# Fitting a minibinder to an NADPH-dependent FMN reductase

The surface this binder covers on its target, an NADPH-dependent FMN reductase from Syntrophobacterales, consists mostly of loops, with a few helical residues alongside. It offers aromatic rings, aliphatic side chains and backbone groups available for hydrogen bonding.

Target sequence: MKVVALLSSPRQNGNSASLARRAVDVLNRNGCVVEVFALNQLSFKGCQACMACKTKMDRCAVDDGLTPVLESVRNAEGLIVATPVYWYDICAQLKTFVDRCYSFLKPDYLTNPQPSRLGTGRKLLFILTQGAPQPIEVYPKYRDIFKWLGFSESRLVHAVGVRDLGDVDKREDLFSEVEKAALWLIGK

Starting binder, 91 residues: GLRERGERKAEEFDDPEEVVRYLKEKAPSPIFDIPPASEDFYVDVLKKAINDDDLDLEALKEGLKRSFGSEELAELFAAYWEKAKRERRRR

The two are predicted to dock like this:
């Protein structure tokens, strides 16, 4: 099973990255090779609205640091995305990637019962961290977006009350939750 | 039922542009907010579908139900497609 993990936070040792790395460690121990991308270490831009992915080719025509990420996700049966909550939403690095995922839709997605070039049946683990203790609603719209893209099964790990670097380290409940979700991702 | 209402409504339209404009105005789904597609892109996709005699009608309706968020609008478009196909084949 091919799995890709996207660490979206600008903080490499932040709470969302820590949870994602635990998921990756669990998968590695179970014989799954996970390709990991730290998005903030890459140089890329958003969707340029060029429509080349609908009119000229079957993938995004923008050639930058997201090119290998998009290619790896295209071939992944499982996807892990990990993001902090910034301004009531996912962080900009992840949103930039999401916009480029328009390239995964077929030219006729409006009328096609199978709109994604990726097919269906792929799994998504969505890891969301926030400093405030009151959970905000972010996940449902991204669940729906990724369902359009072929990730028809998904699970959320929503970590509240984790703000500073290392805050998640003592949260054994969150690490246990993410370990279970990682095993679910690979059918165990 | 929905099919009969779609067929009656489809008779109100004389050309593809009219039915596409109606669908754009009536669709409850945010389909036209999937960037970066322009309004013209969606219009062109629908017009190409109207002129494609070889479409699988049930597959078309399934795709449109998801995209429009409305079974009624999907039935309308399918009924117009059938009408347009019949008019082309009368030659």
């Amino acid at each position: 099973m091919k799995v890709v993990a996207l660490l979206s936070s600008p903080r490499q040792n932040g709470n969302s990255a820590s949870l994602a790395r635990r998921a990756v460690d669990v998968l590695n121990r179970n014989g799954c090779v996970v390709e990991v991308f730290a998005l903030n270490q890459l140089s890329f831009k958003g969707c340029q609205a060029c429509m080349a992915c609908k009119t000229k080719m079957d993938r995004c025509a923008v050639d930058d640091g997201l090119t290998p990420v998009l290619e790896s996700v295209r071939n992944a049966e499982g996807l892990i995305v990990a993001t902090p909550v910034y301004w009531y939403d996912i962080c900009a690095q992840l949103k930039t990637f999401v916009d480029r995922c328009y390239s995964f839709l077929k030219p006729d997605y409006l009328t096609n019962p199978q709109p994604s070039r990726l097919g269906t049946g792929r799994k998504l683990l969505f890891i969301l961290t926030q400093g405030a203790p009151q959970p905000i609603e972010v996940y449902p719209k991204y669940r729906d977006i990724f369902k359009w893209l072929g990730f028809s099964e998904s699970r959320l790990v929503h970590a509240v009350g984790v703000r500073d670097l290392g805050d998640v380290d003592k949260r054994e409940d969150l690490f246990s939750e993410v370990e279970k979700a990682a095993l679910w991702l690979i059918g165990k | 039922g929905l099919r009969e209402r779609g067929e009656r409504k489809a008779e109100e339209f004389d050309d593809p542009e009219e039915v596409v404009r109606y669908l754009k105005e009536k669709a409850p789904s945010p389909i036209f907010d999937i960037p970066p597609a322009s309004e013209d892109f969606y219009v062109d996709v629908l017009k190409k579908a109207i002129n494609d005699d070889d479409l699988d009608l049930e597959a078309l309706k399934e795709g449109l139900k998801r995209s429009f968020g409305s079974e009624e609008l999907a039935e309308l478009f399918a009924a117009y497609w059938e009408k347009a196909k019949r008019e082309r084949r009368r030659r």

A binder loop meets target Cys47, Ala49, Tyr102, Leu110 and Trp148. Binder helix 3 lies against target Met51, Lys54, Tyr109 and Leu110, while helix 4 follows the target loop from Leu110 to Pro115.

All structures and binding changes described here are computed predictions, not measurements. Each design is made from, and compared with, the best so far, called the incumbent.

## Alanine 49 to isoleucine

Changing binder alanine 49 to isoleucine, in helix 3, weakens predicted binding. The alanine only grazes target Thr111, and the variant has no reliable pose. A branched side chain may be too bulky here, and the alanine stays.

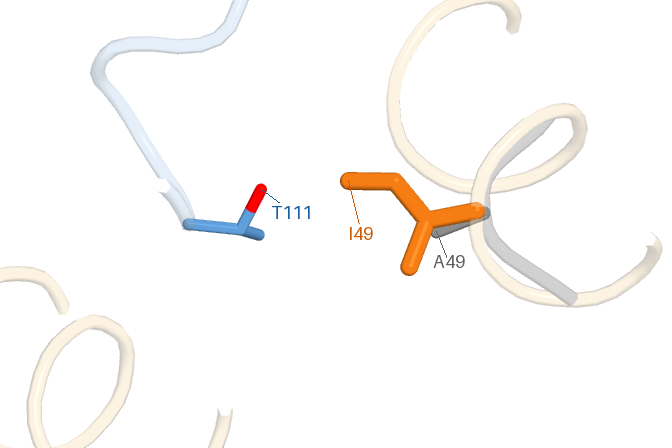
Alanine 49 to isoleucine beside target Thr111, with the old side chain gray, the new one orange and the target blue. These views use one predicted model apiece and draw its polar contacts as dashes; the text counts only contacts that most of the models share.

## Alanine 37 to aspartate

The loop substitution alanine 37 to aspartate ranks lower and is dropped. Alanine lightly brushes target Met51, Tyr102 and Tyr109; with aspartate, the binder's placement is uncertain. These largely nonpolar neighbours probably compensate a carboxylate poorly for losing water.

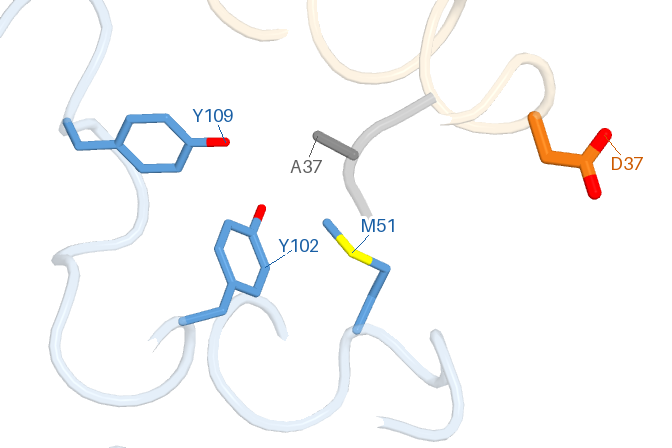
Alanine 37 to aspartate, laid onto the earlier pose, with target Met51, Tyr102 and Tyr109.

## Proline 35 to leucine and leucine 46 to phenylalanine

Together, proline 35 to leucine and leucine 46 to phenylalanine outperform the start in silico, giving a new incumbent. In the loop, proline scarcely reaches target Tyr102, whereas leucine rests against both Tyr102 and Tyr109. In helix 3, phenylalanine keeps the contact with target Leu110 and adds Thr111.

Elsewhere, binder Ala37 settles against target Met51, while binder Ile34 and Arg66 lose their packing with Tyr102 and Pro113, respectively. Broader nonpolar coverage plausibly explains the gain, but neither substitution can be credited alone.

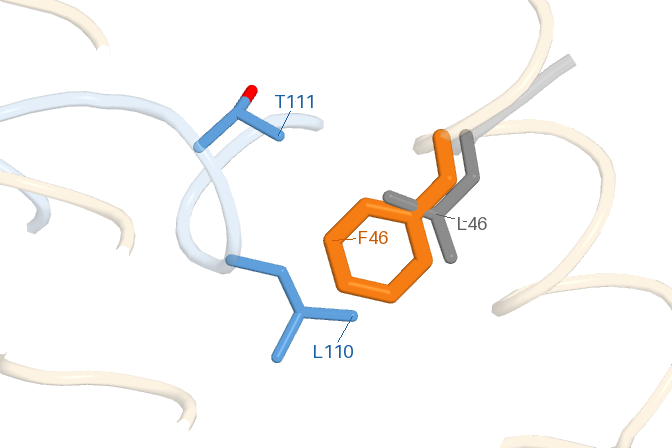
Leucine 46 to phenylalanine with target Leu110 and Thr111.

## Arginine 66 to glutamate and serine 67 to alanine

With arginine 66 to glutamate and serine 67 to alanine, both in helix 4, the modelled interface deteriorates sharply. In the incumbent, which stands, Arg66 hydrogen-bonds to the backbone of target Pro113 and lies against Pro115 and Trp148, while Ser67 bonds to the Leu110 backbone.

No dependable pose emerges for the variant. Neither new side chain can donate a hydrogen bond, a possible cause, although their effects cannot be separated.

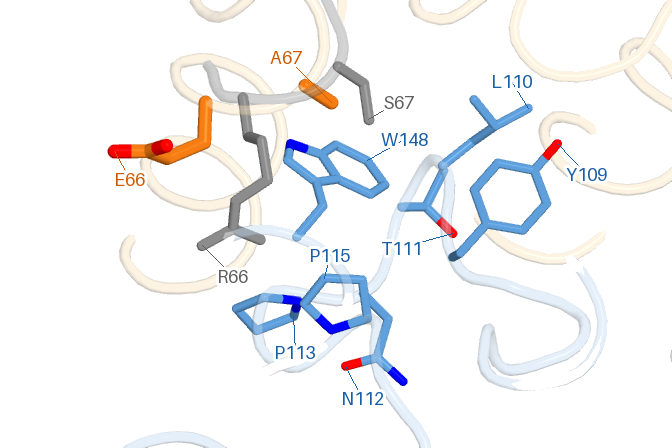
Arginine 66 to glutamate and serine 67 to alanine, with target Leu110, Pro113, Pro115 and Trp148.

## Serine 67 to aspartate

Serine 67 to aspartate is predicted to be strongly deleterious and is discarded. The serine both touches target Leu110 and bonds to its backbone, whereas the variant cannot be placed with confidence. A negative charge is probably ill suited to a site so close to backbone carbonyls.

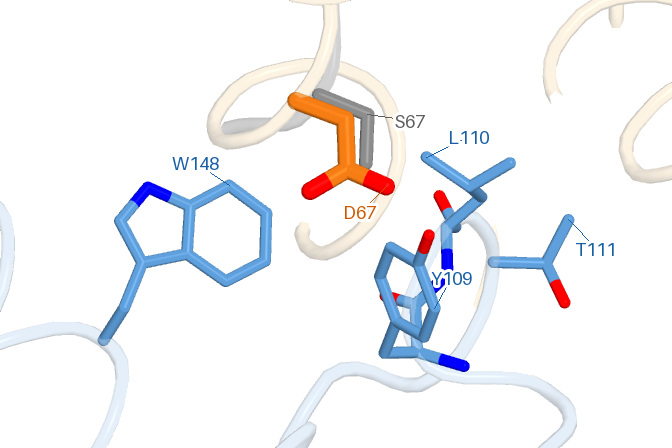
Serine 67 to aspartate, laid onto the earlier pose, with target Tyr109, Leu110, Thr111 and Trp148.

## Isoleucine 31 to valine and alanine 59 to isoleucine

Combining isoleucine 31 to valine with alanine 59 to isoleucine gives much weaker predicted binding, so neither is kept. Binder Ile31, in the loop, contacts target Leu110 and Trp148; Ala59, in helix 4, contacts Pro113. The variant's binding mode is unresolved, and lost reach at 31, crowding at 59 or both could be responsible.

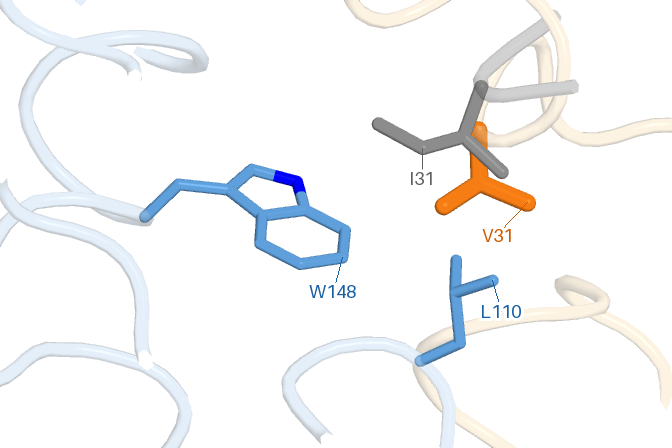
Isoleucine 31 to valine with target Leu110 and Trp148.

## Serine 67 to asparagine

Serine 67 to asparagine is predicted to be neutral, and the incumbent keeps serine. Asparagine trades the bond to target Leu110 for bonds to the Tyr109 and Asn112 backbone, and leans on Trp148. The binder loop also adjusts: Ile31 and Ile34 gain contacts as Leu35 and Pro36 lose some.

Asparagine resembles aspartate in shape, so their contrasting outcomes suggest that this site prefers an uncharged hydrogen-bond donor.

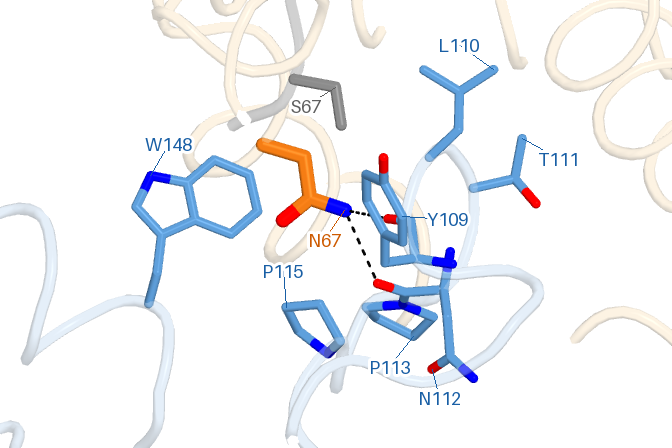
Serine 67 to asparagine with target Tyr109, Leu110, Asn112 and Trp148.

## Phenylalanine 41 to valine

Phenylalanine 41 to valine, in helix 3, ranks far lower and is set aside. The ring spans target Met51, Lys54 and Tyr109, and without it no trustworthy pose is found. Valine is also hydrophobic but probably too short to bridge these residues.

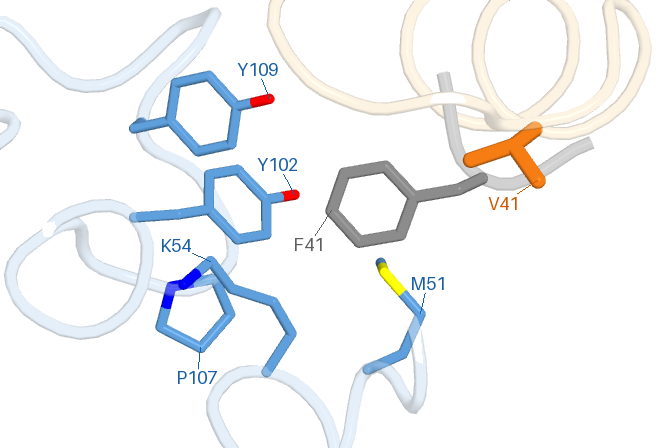
Phenylalanine 41 to valine with target Met51, Lys54 and Tyr109.

## Glycine 63 to lysine

The design carrying glycine 63 to lysine underperforms badly in silico and is not retained. This helix 4 glycine skims the target loop from Leu110 to Pro113; lysine leaves the complex poorly defined. Glycine's lack of a side chain may be what lets the helix approach so closely.

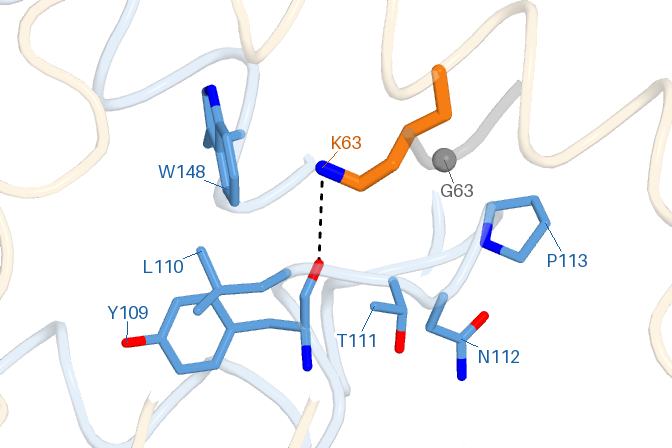
Glycine 63 to lysine with target Tyr109 through Pro113 and Trp148.

## Tyrosine 42 to glutamate

Tyrosine 42 to glutamate, in helix 3, makes predicted binding much stronger and joins the incumbent. Both side chains lie against target Leu110, and the only added contact is between binder Val45 and target Asp108. So modest a change in contacts does not explain the size of the gain.

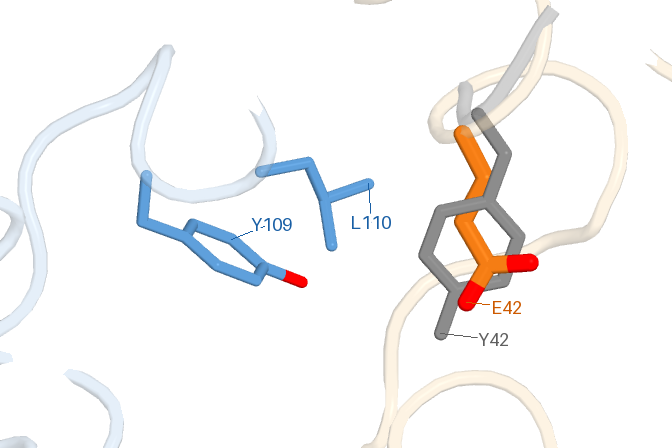
Tyrosine 42 to glutamate with target Tyr109 and Leu110.

## Alanine 49 to methionine

Changing binder alanine 49 to methionine ranks far lower, so alanine remains. Its methyl group now sits against target Thr111, while the variant has no convincing pose. Both flexible methionine and branched isoleucine fare poorly, which points to limited space.

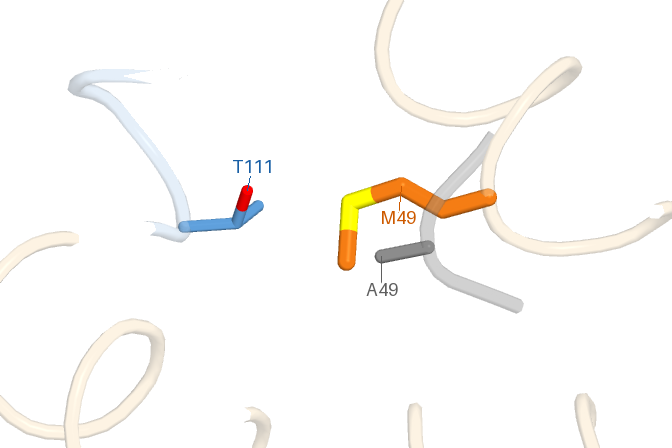
Alanine 49 to methionine with target Thr111.

## Serine 67 to leucine

Predicted binding is far weaker with serine 67 to leucine, which is rejected. Leucine still touches target Leu110 but cannot bond to its backbone. Along helix 4, binder Glu62 loses target Pro113, Leu64 loses Thr111, and Arg66 loses a bond to the Asn112 backbone. Replacing a small polar group with nonpolar bulk apparently unsettles the neighbouring contacts too.

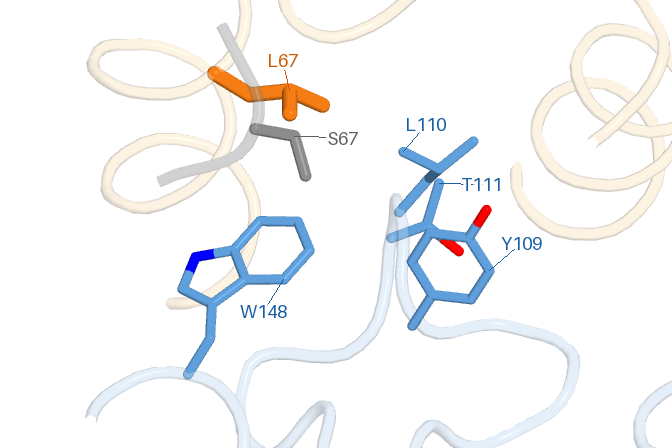
Serine 67 to leucine with target Tyr109, Leu110, Thr111 and Trp148.

## Aspartate 52 to asparagine

Aspartate 52 to asparagine ranks about level with the incumbent and is not adopted. Neither residue makes lasting contact with the target from this binder loop, so the charge probably matters little to the interface.

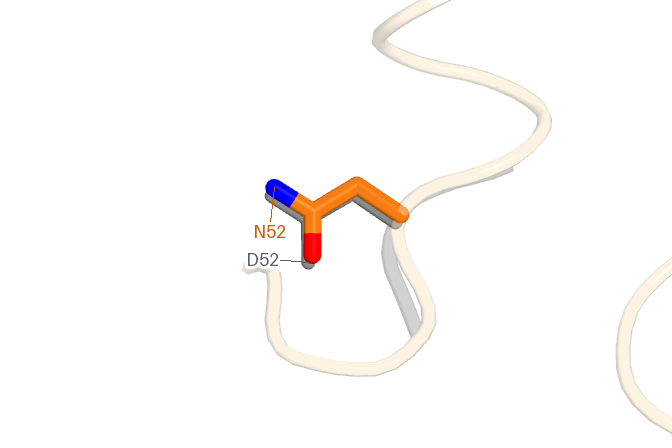
Aspartate 52 to asparagine, with no target residue near enough to draw.

## Phenylalanine 41 to alanine and phenylalanine 46 to leucine

The modelled interface deteriorates greatly with phenylalanine 41 to alanine and phenylalanine 46 to leucine, and both rings are retained. Ala41 gives up target Lys54 and Tyr109 and hardly reaches Met51; Leu46 holds Leu110 but loses Thr111. Binder Leu35 and Pro36 also shed contacts, although Ile31 gains some. The earlier valine result suggests that position 41 contributes, but the shares are unknown.

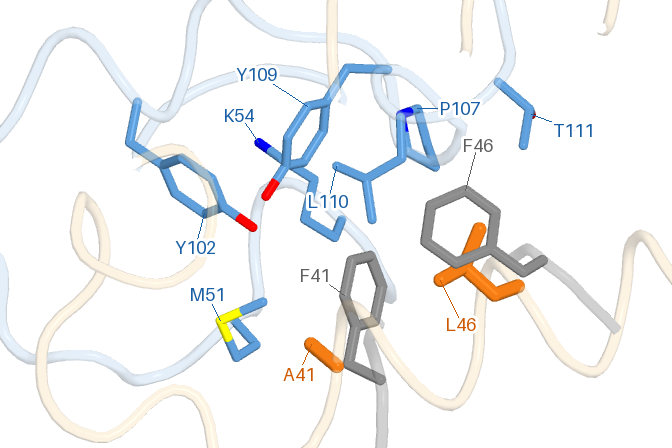
Phenylalanine 41 to alanine and phenylalanine 46 to leucine, with target Met51, Lys54, Tyr109, Leu110 and Thr111.

## Phenylalanine 41 to tyrosine

Phenylalanine 41 to tyrosine leaves predicted binding essentially unchanged, and phenylalanine stays. Tyrosine preserves the contacts with target Met51 and Lys54, exchanging Tyr109 packing for a hydrogen bond to the Pro107 backbone. Set beside valine and alanine, this suggests that a large ring is the important feature.

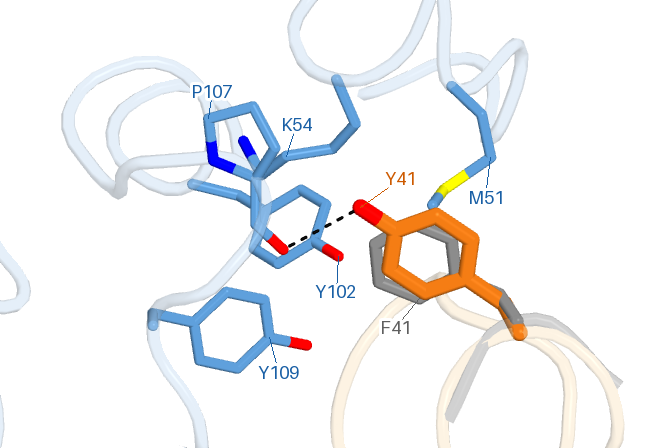
Phenylalanine 41 to tyrosine with target Met51, Lys54, Pro107 and Tyr109.

## Valine 45 to isoleucine

With valine 45 to isoleucine, in helix 3, the modelled interface improves, and this design becomes the incumbent. Valine contacts target Asp108 and Leu110; isoleucine keeps both and also reaches Tyr109 and Thr111. The extra carbon seems to fill space along the target loop while preserving the branched shape.

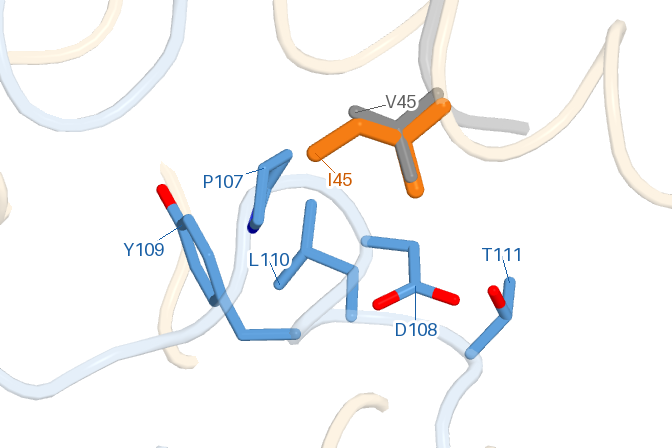
Valine 45 to isoleucine with target Pro107 through Thr111.

## Proline 36 to phenylalanine and glutamate 62 to tyrosine

Pairing proline 36 to phenylalanine with glutamate 62 to tyrosine is predicted to be highly deleterious, and neither is kept. The loop proline nestles against target Cys47, Ala49 and Tyr102, whereas phenylalanine only grazes target Ala49. In helix 4, tyrosine touches target Pro113 as glutamate does. The lost contacts implicate position 36, though no design isolates it.

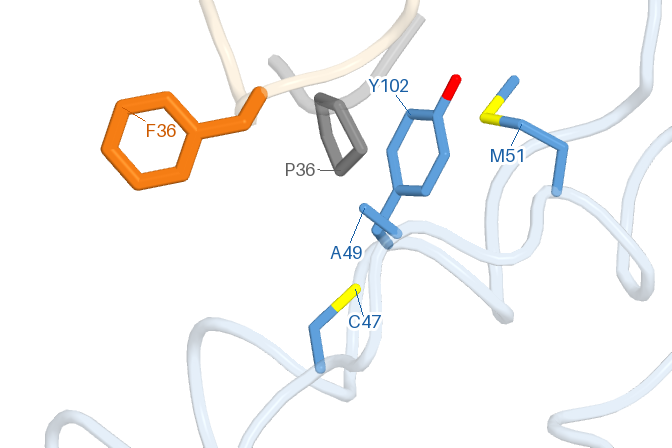
Proline 36 to phenylalanine with target Cys47, Ala49, Met51 and Tyr102.

## The resulting binder

The best design overall carries proline 35 to leucine, tyrosine 42 to glutamate, valine 45 to isoleucine and leucine 46 to phenylalanine. It ranks far higher than the start, and its interface is predicted with confidence.

Final sequence: GLRERGERKAEEFDDPEEVVRYLKEKAPSPIFDILPASEDFEVDIFKKAINDDDLDLEALKEGLKRSFGSEELAELFAAYWEKAKRERRRR

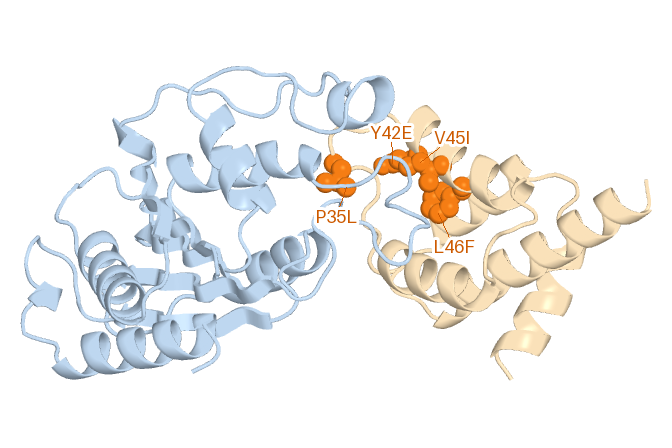
The final complex, with the target pale blue, the binder pale orange and side chains that differ from the start as orange spheres.

## What this target wants from a binder

The predictions favor close nonpolar packing around the target loop from Asp108 to Thr111. On binder helix 3, that means isoleucine at 45, along with phenylalanine at 46, whose benefit appears jointly with leucine at loop position 35. Position 41 calls for an aromatic ring against target Met51 and Lys54. Glutamate is strongly preferred to tyrosine at 42, for reasons the contacts leave open.

On helix 4, the predictions favor hydrogen bonds to the target backbone, with serine or asparagine at binder position 67. Binder Arg66, Ile31, Pro36, Ala59 and Glu62 also contact the target and seem worth preserving, though each is altered only in a pair.

The changes to avoid, by these predictions, are added bulk at binder Ala49, lysine at Gly63, aspartate at 37 or 67, leucine at 67, and small side chains at 41. A larger residue appears to help only where the target leaves room for it.